# Designing a minibinder against a Nocardia recombinase family protein

A tryptophan, with its broad aromatic ring, is the landmark of this site on a recombinase family protein from Nocardia uniformis. It sits on a helix among charged and polar neighbors, facing a 69-residue helical minibinder. All structures and outcomes here are computed, and none has been tested experimentally.

Target sequence (possibly one domain of the protein): MTRPRAVGYLRRDISGVRKDWDENQVRSLAAKFGYDLCKIFVFGSNTDQPLHRLRIAVERTHADAVVVPSVDHFAGGQIPTELQAVATIITVSPEQSLPRSTARWELKP

Starting binder: HVDFNSPEIIYGFMGYLLKVLYKKDGELFFKVADETTKMSEEELAELVKKYAKELPEFFEEFLEELAAN

Predicted starting complex, target first:
């Protein structure tokens, strides 16, 4: 029985001077939650269509989860529904695991 | 002159030290990373200040990297 797979994700421009810290936290939390962390994808501010590229990366790695330092690494500072539809989303700060969703949940304003 | 309350110093140096630790001792890395994740920024600032004094060569190396970026 193999451990479920995860990928890390961060934006270099969001992490800034915290890049090494953020990568370390992603590695630590993935292991803590029992995932085999395959790769950490680091995008820059000039990365085209970062959500689309991340979805493809999740599909190609067969990842069950995406681990991020915080939701600030996503556009708009929110968990993308398209990504949560295909993977569990794990955040370091705050520490939480948001399971894969096959149905949209009603969001409060 | 170094501001140990600045996020650049706190998270930069702590991140640098954990990166070094990950390469040398993965088991200890996970223990220390878990412990530091639970710390407040103020607690981390005190820890970073302590390590800067105890590991001056590593702190100088970190400052050189910071200045280069």
């Amino acid at each position: 029985m193999t451990r479920p797979r995860a990928v890390g994700y961060l934006r270099r421009d969001i992490s800034g001077v915290r890049k090494d810290w953020d990568e370390n936290q992603v590695r630590s939390l993935a292991a803590k939650f029992g995932y085999d962390l395959c790769k950490i994808f680091v995008f820059g501010s000039n990365t085209d269509q970062p959500l689309h590229r991340l979805r493809i990366a999740v599909e190609r790695t067969h990842a069950d989860a995406v681990v991020v330092p915080s939701v600030d690494h996503f556009a708009g500072g929110q968990i993308p529904t398209e990504l949560q539809a295909v993977a569990t989303i794990i955040t370091v700060s705050p520490e939480q695991s948001l399971p894969r969703s096959t149905a949209r949940w009603e969001l409060k304003p | 002159h170094v501001d140990f309350n600045s996020p650049e110093i706190i998270y930069g140096f702590m991140g640098y030290l954990l990166k070094v630790l990950y390469k040398k001792d993965g088991e200890l890395f996970f223990k220390v990373a878990d412990e530091t994740t639970k710390m407040s920024e103020e607690e981390l600032a005190e820890l970073v200040k302590k390590y800067a004094k105890e590991l001056p060569e590593f702190f100088e190396e970190f400052l050189e990297e910071l200045a280069a970026n």

The tryptophan is target W21, and at the start binder Y11, M14, L18, T36 and L44 lie against it. Each round mutates the binder and compares the result with the baseline, the best design so far.

## Round 1: E8→V

Problem: Binder E8, in helix 1, rests against target V17. How does valine fare there?

Solution: Predicted affinity is much lower, and the starting design remains the baseline. The variant has no reliable docked position. Valine might suit a greasy partner, but it is shorter and less comfortable in a helix.

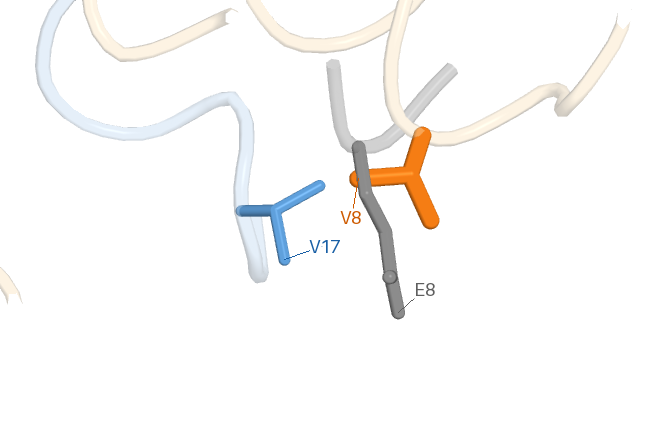
E8→V near target V17, overlaid on the earlier pose, with the old side chain gray, the new one orange and target residues blue. These views use one predicted model apiece and draw its polar contacts as dashes; some don't hold up in repeat predictions, and the text doesn't count them.

## Round 2: Y11→P

Problem: Binder Y11, in helix 1, lies against target R18 and W21. What does proline do?

Solution: It lowers predicted affinity sharply and is dropped. The binder's placement becomes uncertain, probably because proline both removes the aromatic ring and disrupts the helix.

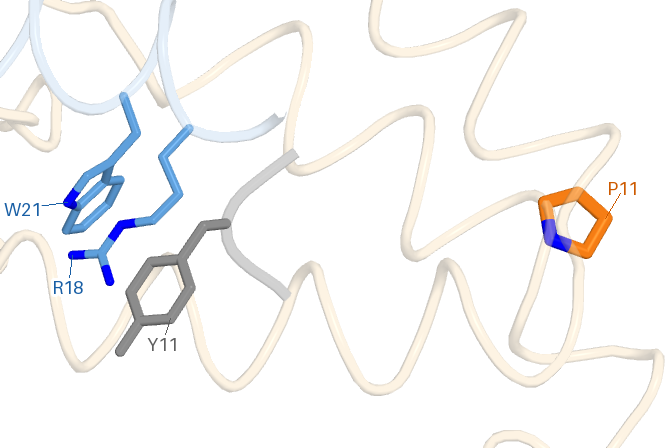
Y11→P beside target R18 and W21, overlaid on the earlier pose.

## Round 3: Y11→E

Problem: The same tyrosine, touching target R18 and W21, becomes glutamate. Can an acid serve beside the arginine?

Solution: Predicted affinity is far lower, so Y11 stays. No convincing complex emerges. A possible charge pair seems a poor substitute for a flat ring.

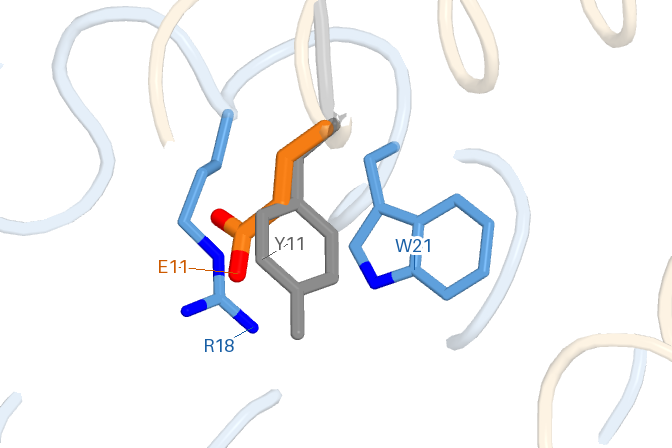
Y11→E with target R18 and W21, superposed on the earlier pose.

## Round 4: L18→N

Problem: Binder L18, in helix 1, contacts target W21 and N24. What follows from asparagine?

Solution: The mutation lowers predicted affinity and is discarded. Docking is uncertain. Asparagine is similar in size but polar, so it likely covers the tryptophan less well.

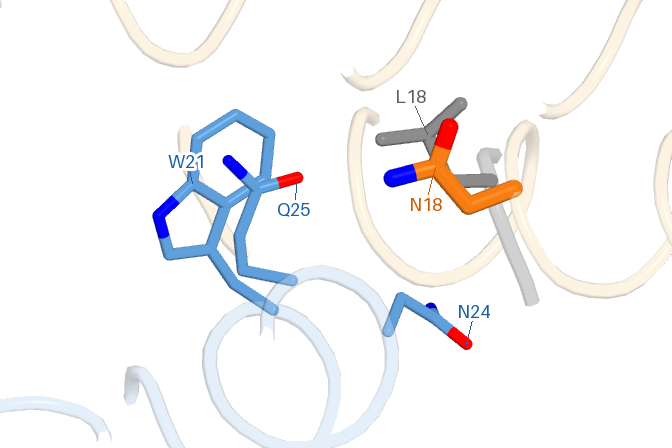
L18→N with target W21, N24 and Q25.

## Round 5: Y16→N

Problem: Binder Y16, in helix 1, only grazes target D20. Does a change to asparagine matter?

Solution: Predicted affinity falls steeply, and the baseline holds. The model finds no dependable arrangement. So faint a contact does not explain this; the tyrosine may support the binder's own fold.

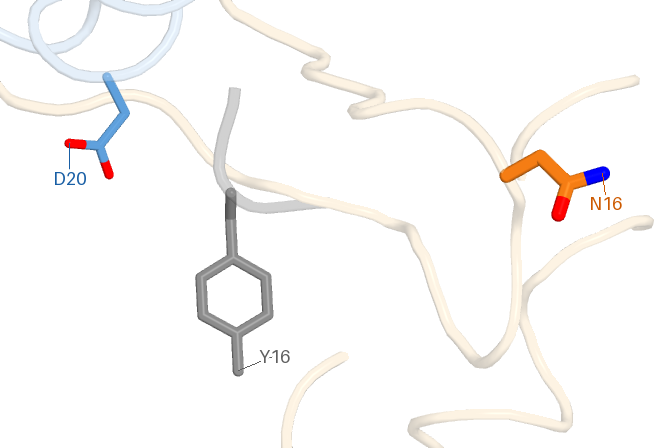
Y16→N near target D20, overlaid on the earlier pose.

## Round 6: E65→Y

Problem: Binder E65, in helix 4, has no consistent contact with the target. What does tyrosine bring?

Solution: Predicted affinity is much higher, and Y65 enters the baseline. It hydrogen-bonds to target D20. Binder F29 gains contact with target S28, while binder G15 loses its backbone hydrogen bond to target N24. Replacing an acid with a hydrogen-bond donor near an aspartate plausibly accounts for the gain.

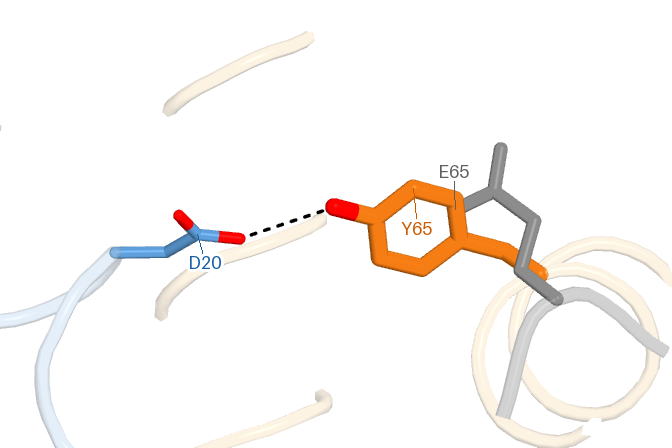
E65→Y with target D20, the old binder overlaid on the new pose.

## Round 7: E8→A, F29→N, T36→D, Y65→F

Problem: Binder E8 touches target V17, and Y65 bonds to target D20. In helix 2, F29 meets target N24 and S28, and T36 meets target W21. How do these replacements fare together?

Solution: The set is rejected, with far lower predicted affinity. The complex is poorly defined. Losing the F29 ring or the Y65 hydroxyl could contribute, but neither is isolated.

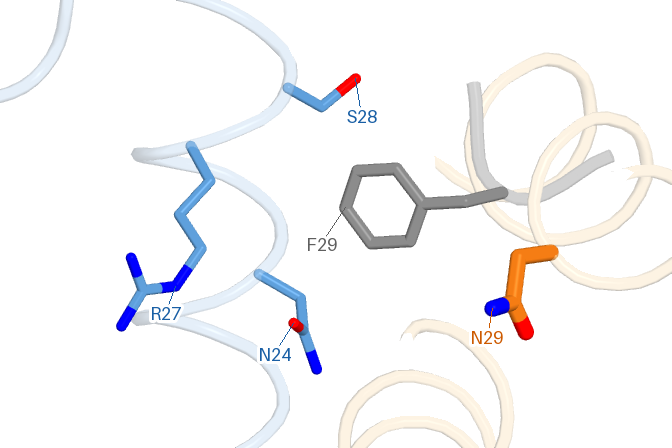
F29→N with target N24, R27 and S28.

## Round 8: G15→V, L18→M, A33→K, Y65→V

Problem: Binder G15, in helix 1, skims target D20, W21 and N24, while A33, in helix 2, skims target Q25 and S28. L18 contacts target W21 and N24, and Y65 bonds to target D20. What is their combined effect?

Solution: Predicted affinity drops a long way, leaving the baseline unchanged. No pose is trustworthy. Crowding at 15 or 33 and loss of the D20 bond are all possible causes.

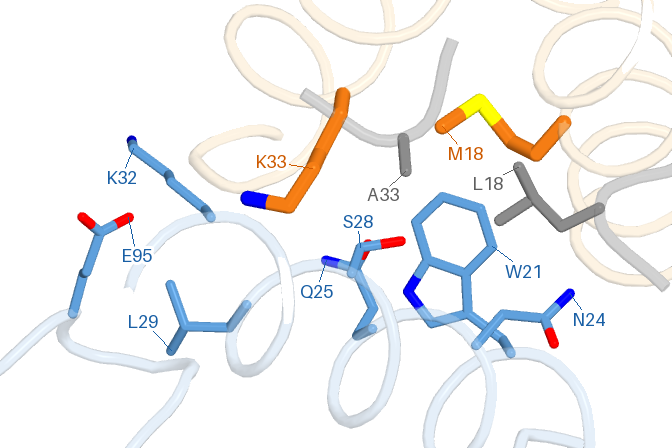
A33→K and L18→M with target W21, N24, Q25, S28, L29, K32 and E95.

## Round 9: P7→Q

Problem: Binder P7, early in helix 1, brushes target V17. How does glutamine compare?

Solution: P7 stays, because predicted affinity is much lower with glutamine. The variant cannot be placed reliably. The contacts offer little explanation, though proline may help shape the start of the helix.

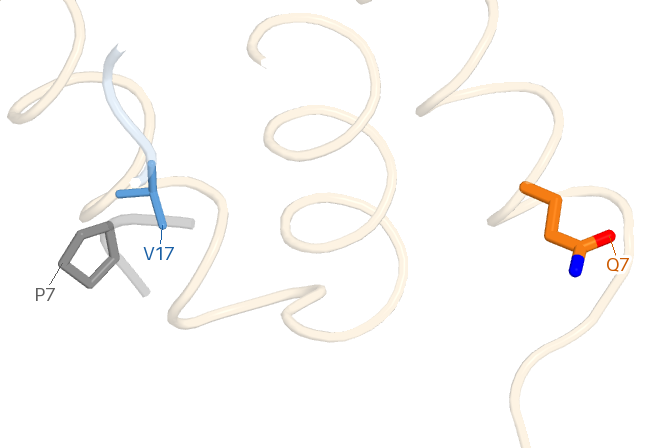
P7→Q near target V17, superposed on the earlier pose.

## Round 10: Y11→L, G15→Q, L18→I, K38→Q

Problem: Binder Y11, G15 and L18 line the helix facing target W21, and K38, in helix 2, grazes target E95. What happens when all four change?

Solution: Predicted affinity is far lower, and none is kept. The binding mode is unresolved. Removing the ring at 11 or adding bulk at 15 may spoil the fit around W21.

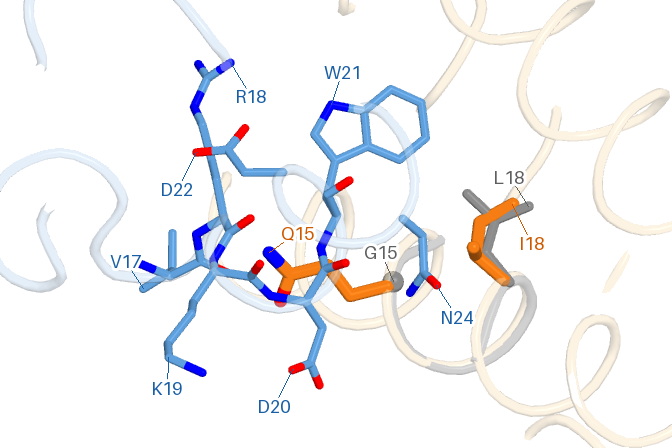
L18→I and G15→Q with target V17 through D22 and N24, overlaid on the earlier pose.

## Round 11: M14→L

Problem: Binder M14, in helix 1, leans on target W21. Is leucine interchangeable with it?

Solution: Leucine gives much lower predicted affinity and is set aside. It still touches W21, so the contacts alone do not explain the loss. Methionine's flexible, unbranched chain may fit the ring better.

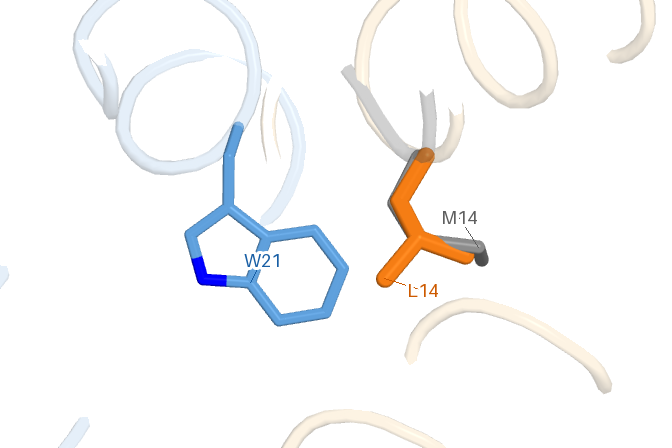
M14→L beside target W21.

## Round 12: M14→I

Problem: Isoleucine now replaces the methionine against target W21. What results?

Solution: Predicted affinity falls heavily, and M14 remains. I14 touches W21, and binder G15 regains its backbone bond to target N24. However, binder L18 leaves W21, and binder D34 loses its salt bridge with target K32. Branching at 14 seems to disturb the fit.

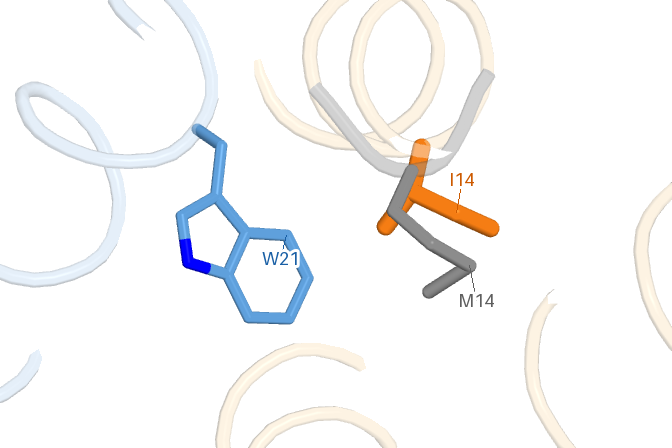
M14→I beside target W21.

## Round 13: T37→G

Problem: Binder T37, in helix 2, hydrogen-bonds to target Q25. What does removing its side chain do?

Solution: Predicted affinity is higher, and G37 joins the baseline. Glycine only brushes target W21 and Q25, but the binder A33 backbone now bonds to Q25. Like charges also draw close: binder D34 to target E95, and binder K38 to target K32. Threonine's branch next to the backbone may have hindered the helix from settling.

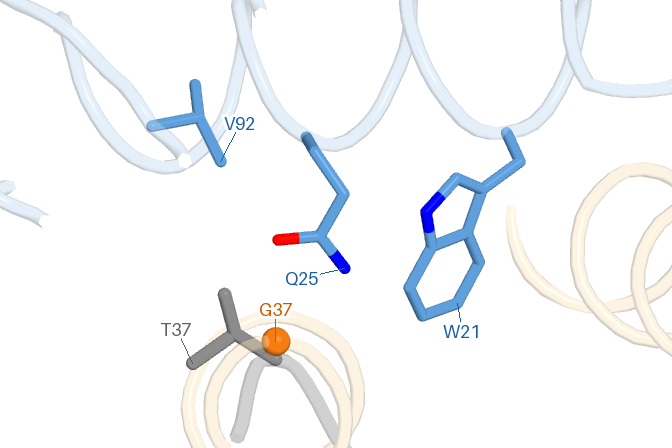
T37→G with target W21, Q25 and V92.

## Round 14: A33→L

Problem: Binder A33 bonds through its backbone to target Q25. How does leucine fare here?

Solution: A large drop in predicted affinity rules it out. No clear docking survives. Where the backbone approaches the target so closely, a bigger side chain probably lacks room.

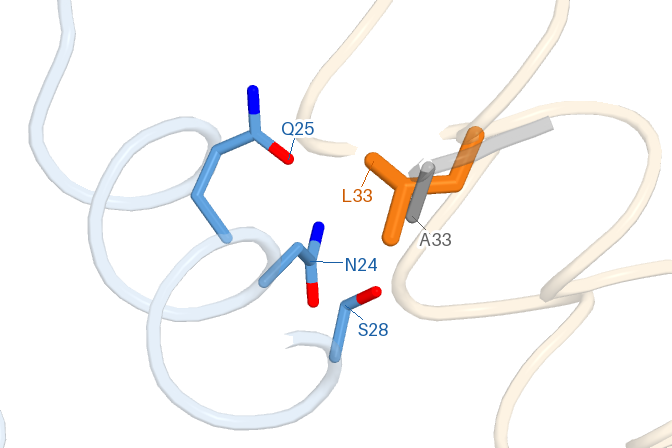
A33→L with target N24, Q25 and S28.

## Round 15: P7→Y, F29→D, G37→S, L44→I

Problem: Binder P7 grazes target V17, F29 contacts target N24 and S28, G37 skims target W21 and Q25, and L44, in helix 3, touches W21. What do these mutations yield?

Solution: The baseline stands, as predicted affinity is far lower. The binder's position is doubtful. Losing P7 or the F29 ring could matter, but the effects cannot be separated.

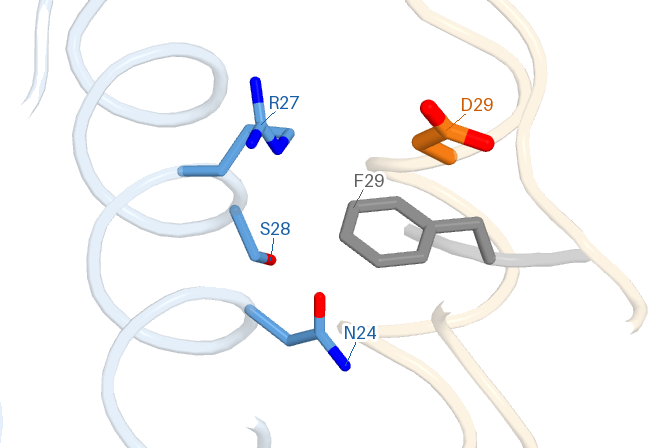
F29→D with target N24, R27 and S28.

## Round 16: Y11→Q, G12→L, D34→E, K38→H

Problem: Binder Y11 contacts target R18 and W21, and G12 brushes target V17. Binder D34 pairs with target K32 near target E95, while K38 lies close to K32. How does this combination perform?

Solution: It has much lower predicted affinity and is dropped. No credible pose appears. Loss of the ring at 11 is a likely contributor, though not isolated here.

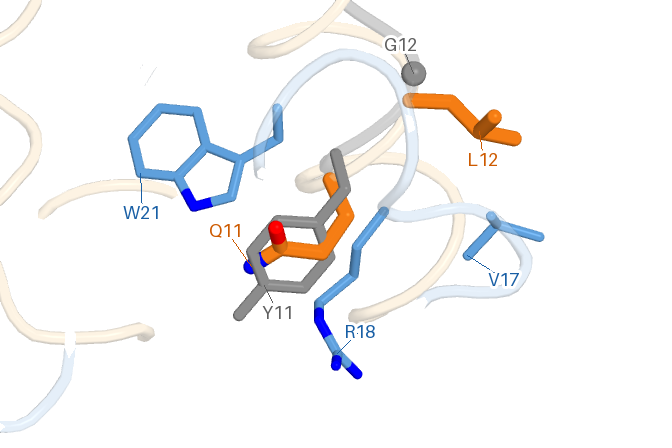
Y11→Q and G12→L with target V17, R18 and W21.

## Round 17: H1→N, Y22→N, G26→S, G37→Q

Problem: Binder H1, in a loop, and G26, in helix 2, make no lasting target contact. Y22, in helix 1, rests on target R27, and G37 skims target W21 and Q25. What is the net result?

Solution: Predicted affinity rises, and all four mutations enter the baseline. Q37 lies against target Q25 and V92, hydrogen-bonding to the V92 backbone and to target E95. Binder T36 gains a bond to Q25. N22 only grazes target N24 and R27, while binder N1 and S26 stay clear. Glutamine's long reach is a plausible explanation, but the gain belongs to the set.

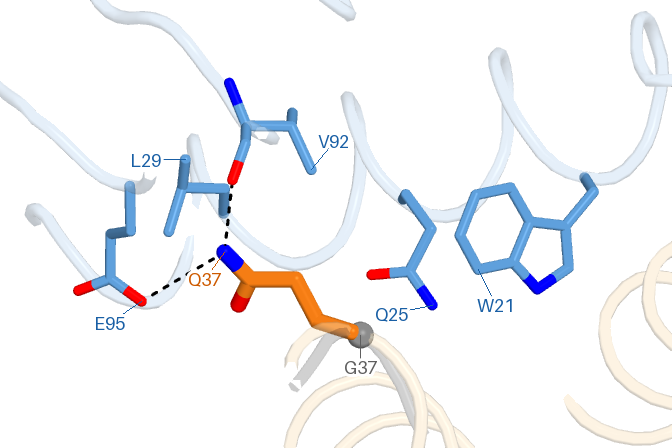
G37→Q with target W21, Q25, L29, V92 and E95.

## Round 18: Y11→W

Problem: Binder Y11 still meets target R18 and W21. What does tryptophan change?

Solution: Predicted affinity is about the same, so the baseline keeps Y11. W11 retains both partners and reaches target V17, but binder E8 loses V17 and binder T36 loses its bond to target Q25. An aromatic ring seems to suit this position, with no net benefit from a larger one.

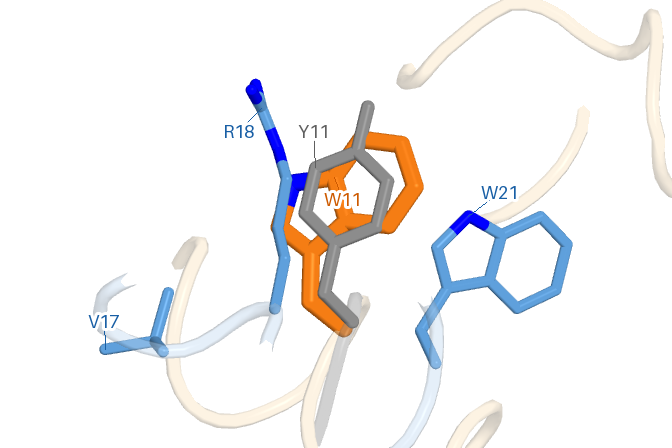
Y11→W with target V17, R18 and W21.

## Round 19: G15→Y, N22→G, F30→I, Q37→R

Problem: Binder G15 skims target D20, W21 and N24, and N22 grazes target N24 and R27. F30, in helix 2, contacts target S28 and A31, while Q37 engages target Q25, V92 and E95. How do the replacements fare?

Solution: Predicted affinity is much lower, and the set is discarded. The complex loses definition. Tyrosine may crowd position 15, or arginine may fail to reproduce glutamine's bonds.

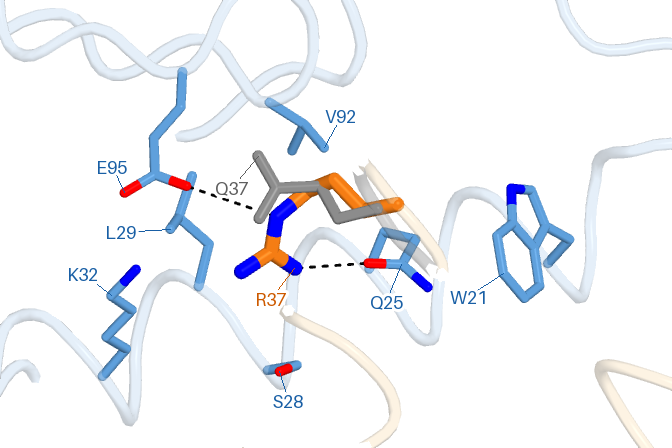
Q37→R with target W21, Q25, S28, L29, K32, V92 and E95.

## What this target wants

The best design comes from round 17 and carries H1→N, Y22→N, G26→S, T37→Q and E65→Y. Its modelled interface is confident, and its predicted affinity is far higher than at the start.

Final binder: NVDFNSPEIIYGFMGYLLKVLNKKDSELFFKVADETQKMSEEELAELVKKYAKELPEFFEEFLEYLAAN

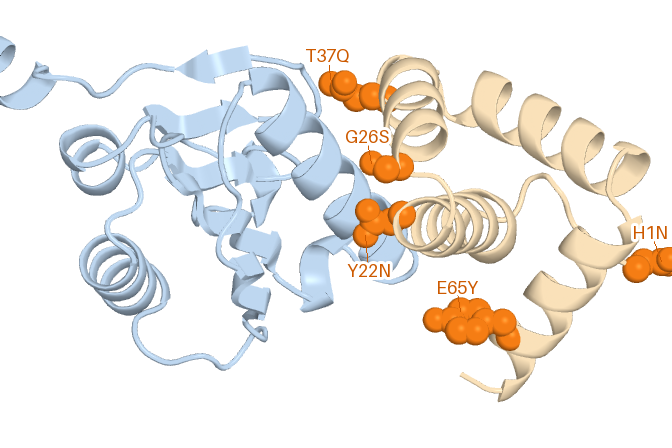
The final complex, with the target pale blue, the binder pale orange and side chains that differ from the start as orange spheres.

Around target W21, the predictions favor an aromatic ring at binder position 11 and methionine at 14. They also favor leucine over asparagine at 18, which ends up against target N24. The clearest single gain comes from tyrosine at 65, bonding to target D20, which also pairs with binder K19.

Along helix 2, the favored design sets F29 and F30 against target N24, S28 and A31, keeps a small alanine at 33 beside target Q25, and pairs D34 with target K32. Glutamine at 37 reaches target V92 and E95, although it is tested only alongside other mutations.

The predictions disfavor proline or glutamate at binder position 11, branched replacements for M14, bulk at 33 and valine at 8. Enlarging G15 looks risky, though only combined mutations suggest this. They also favor keeping P7 and Y16, even though both hardly contact the target.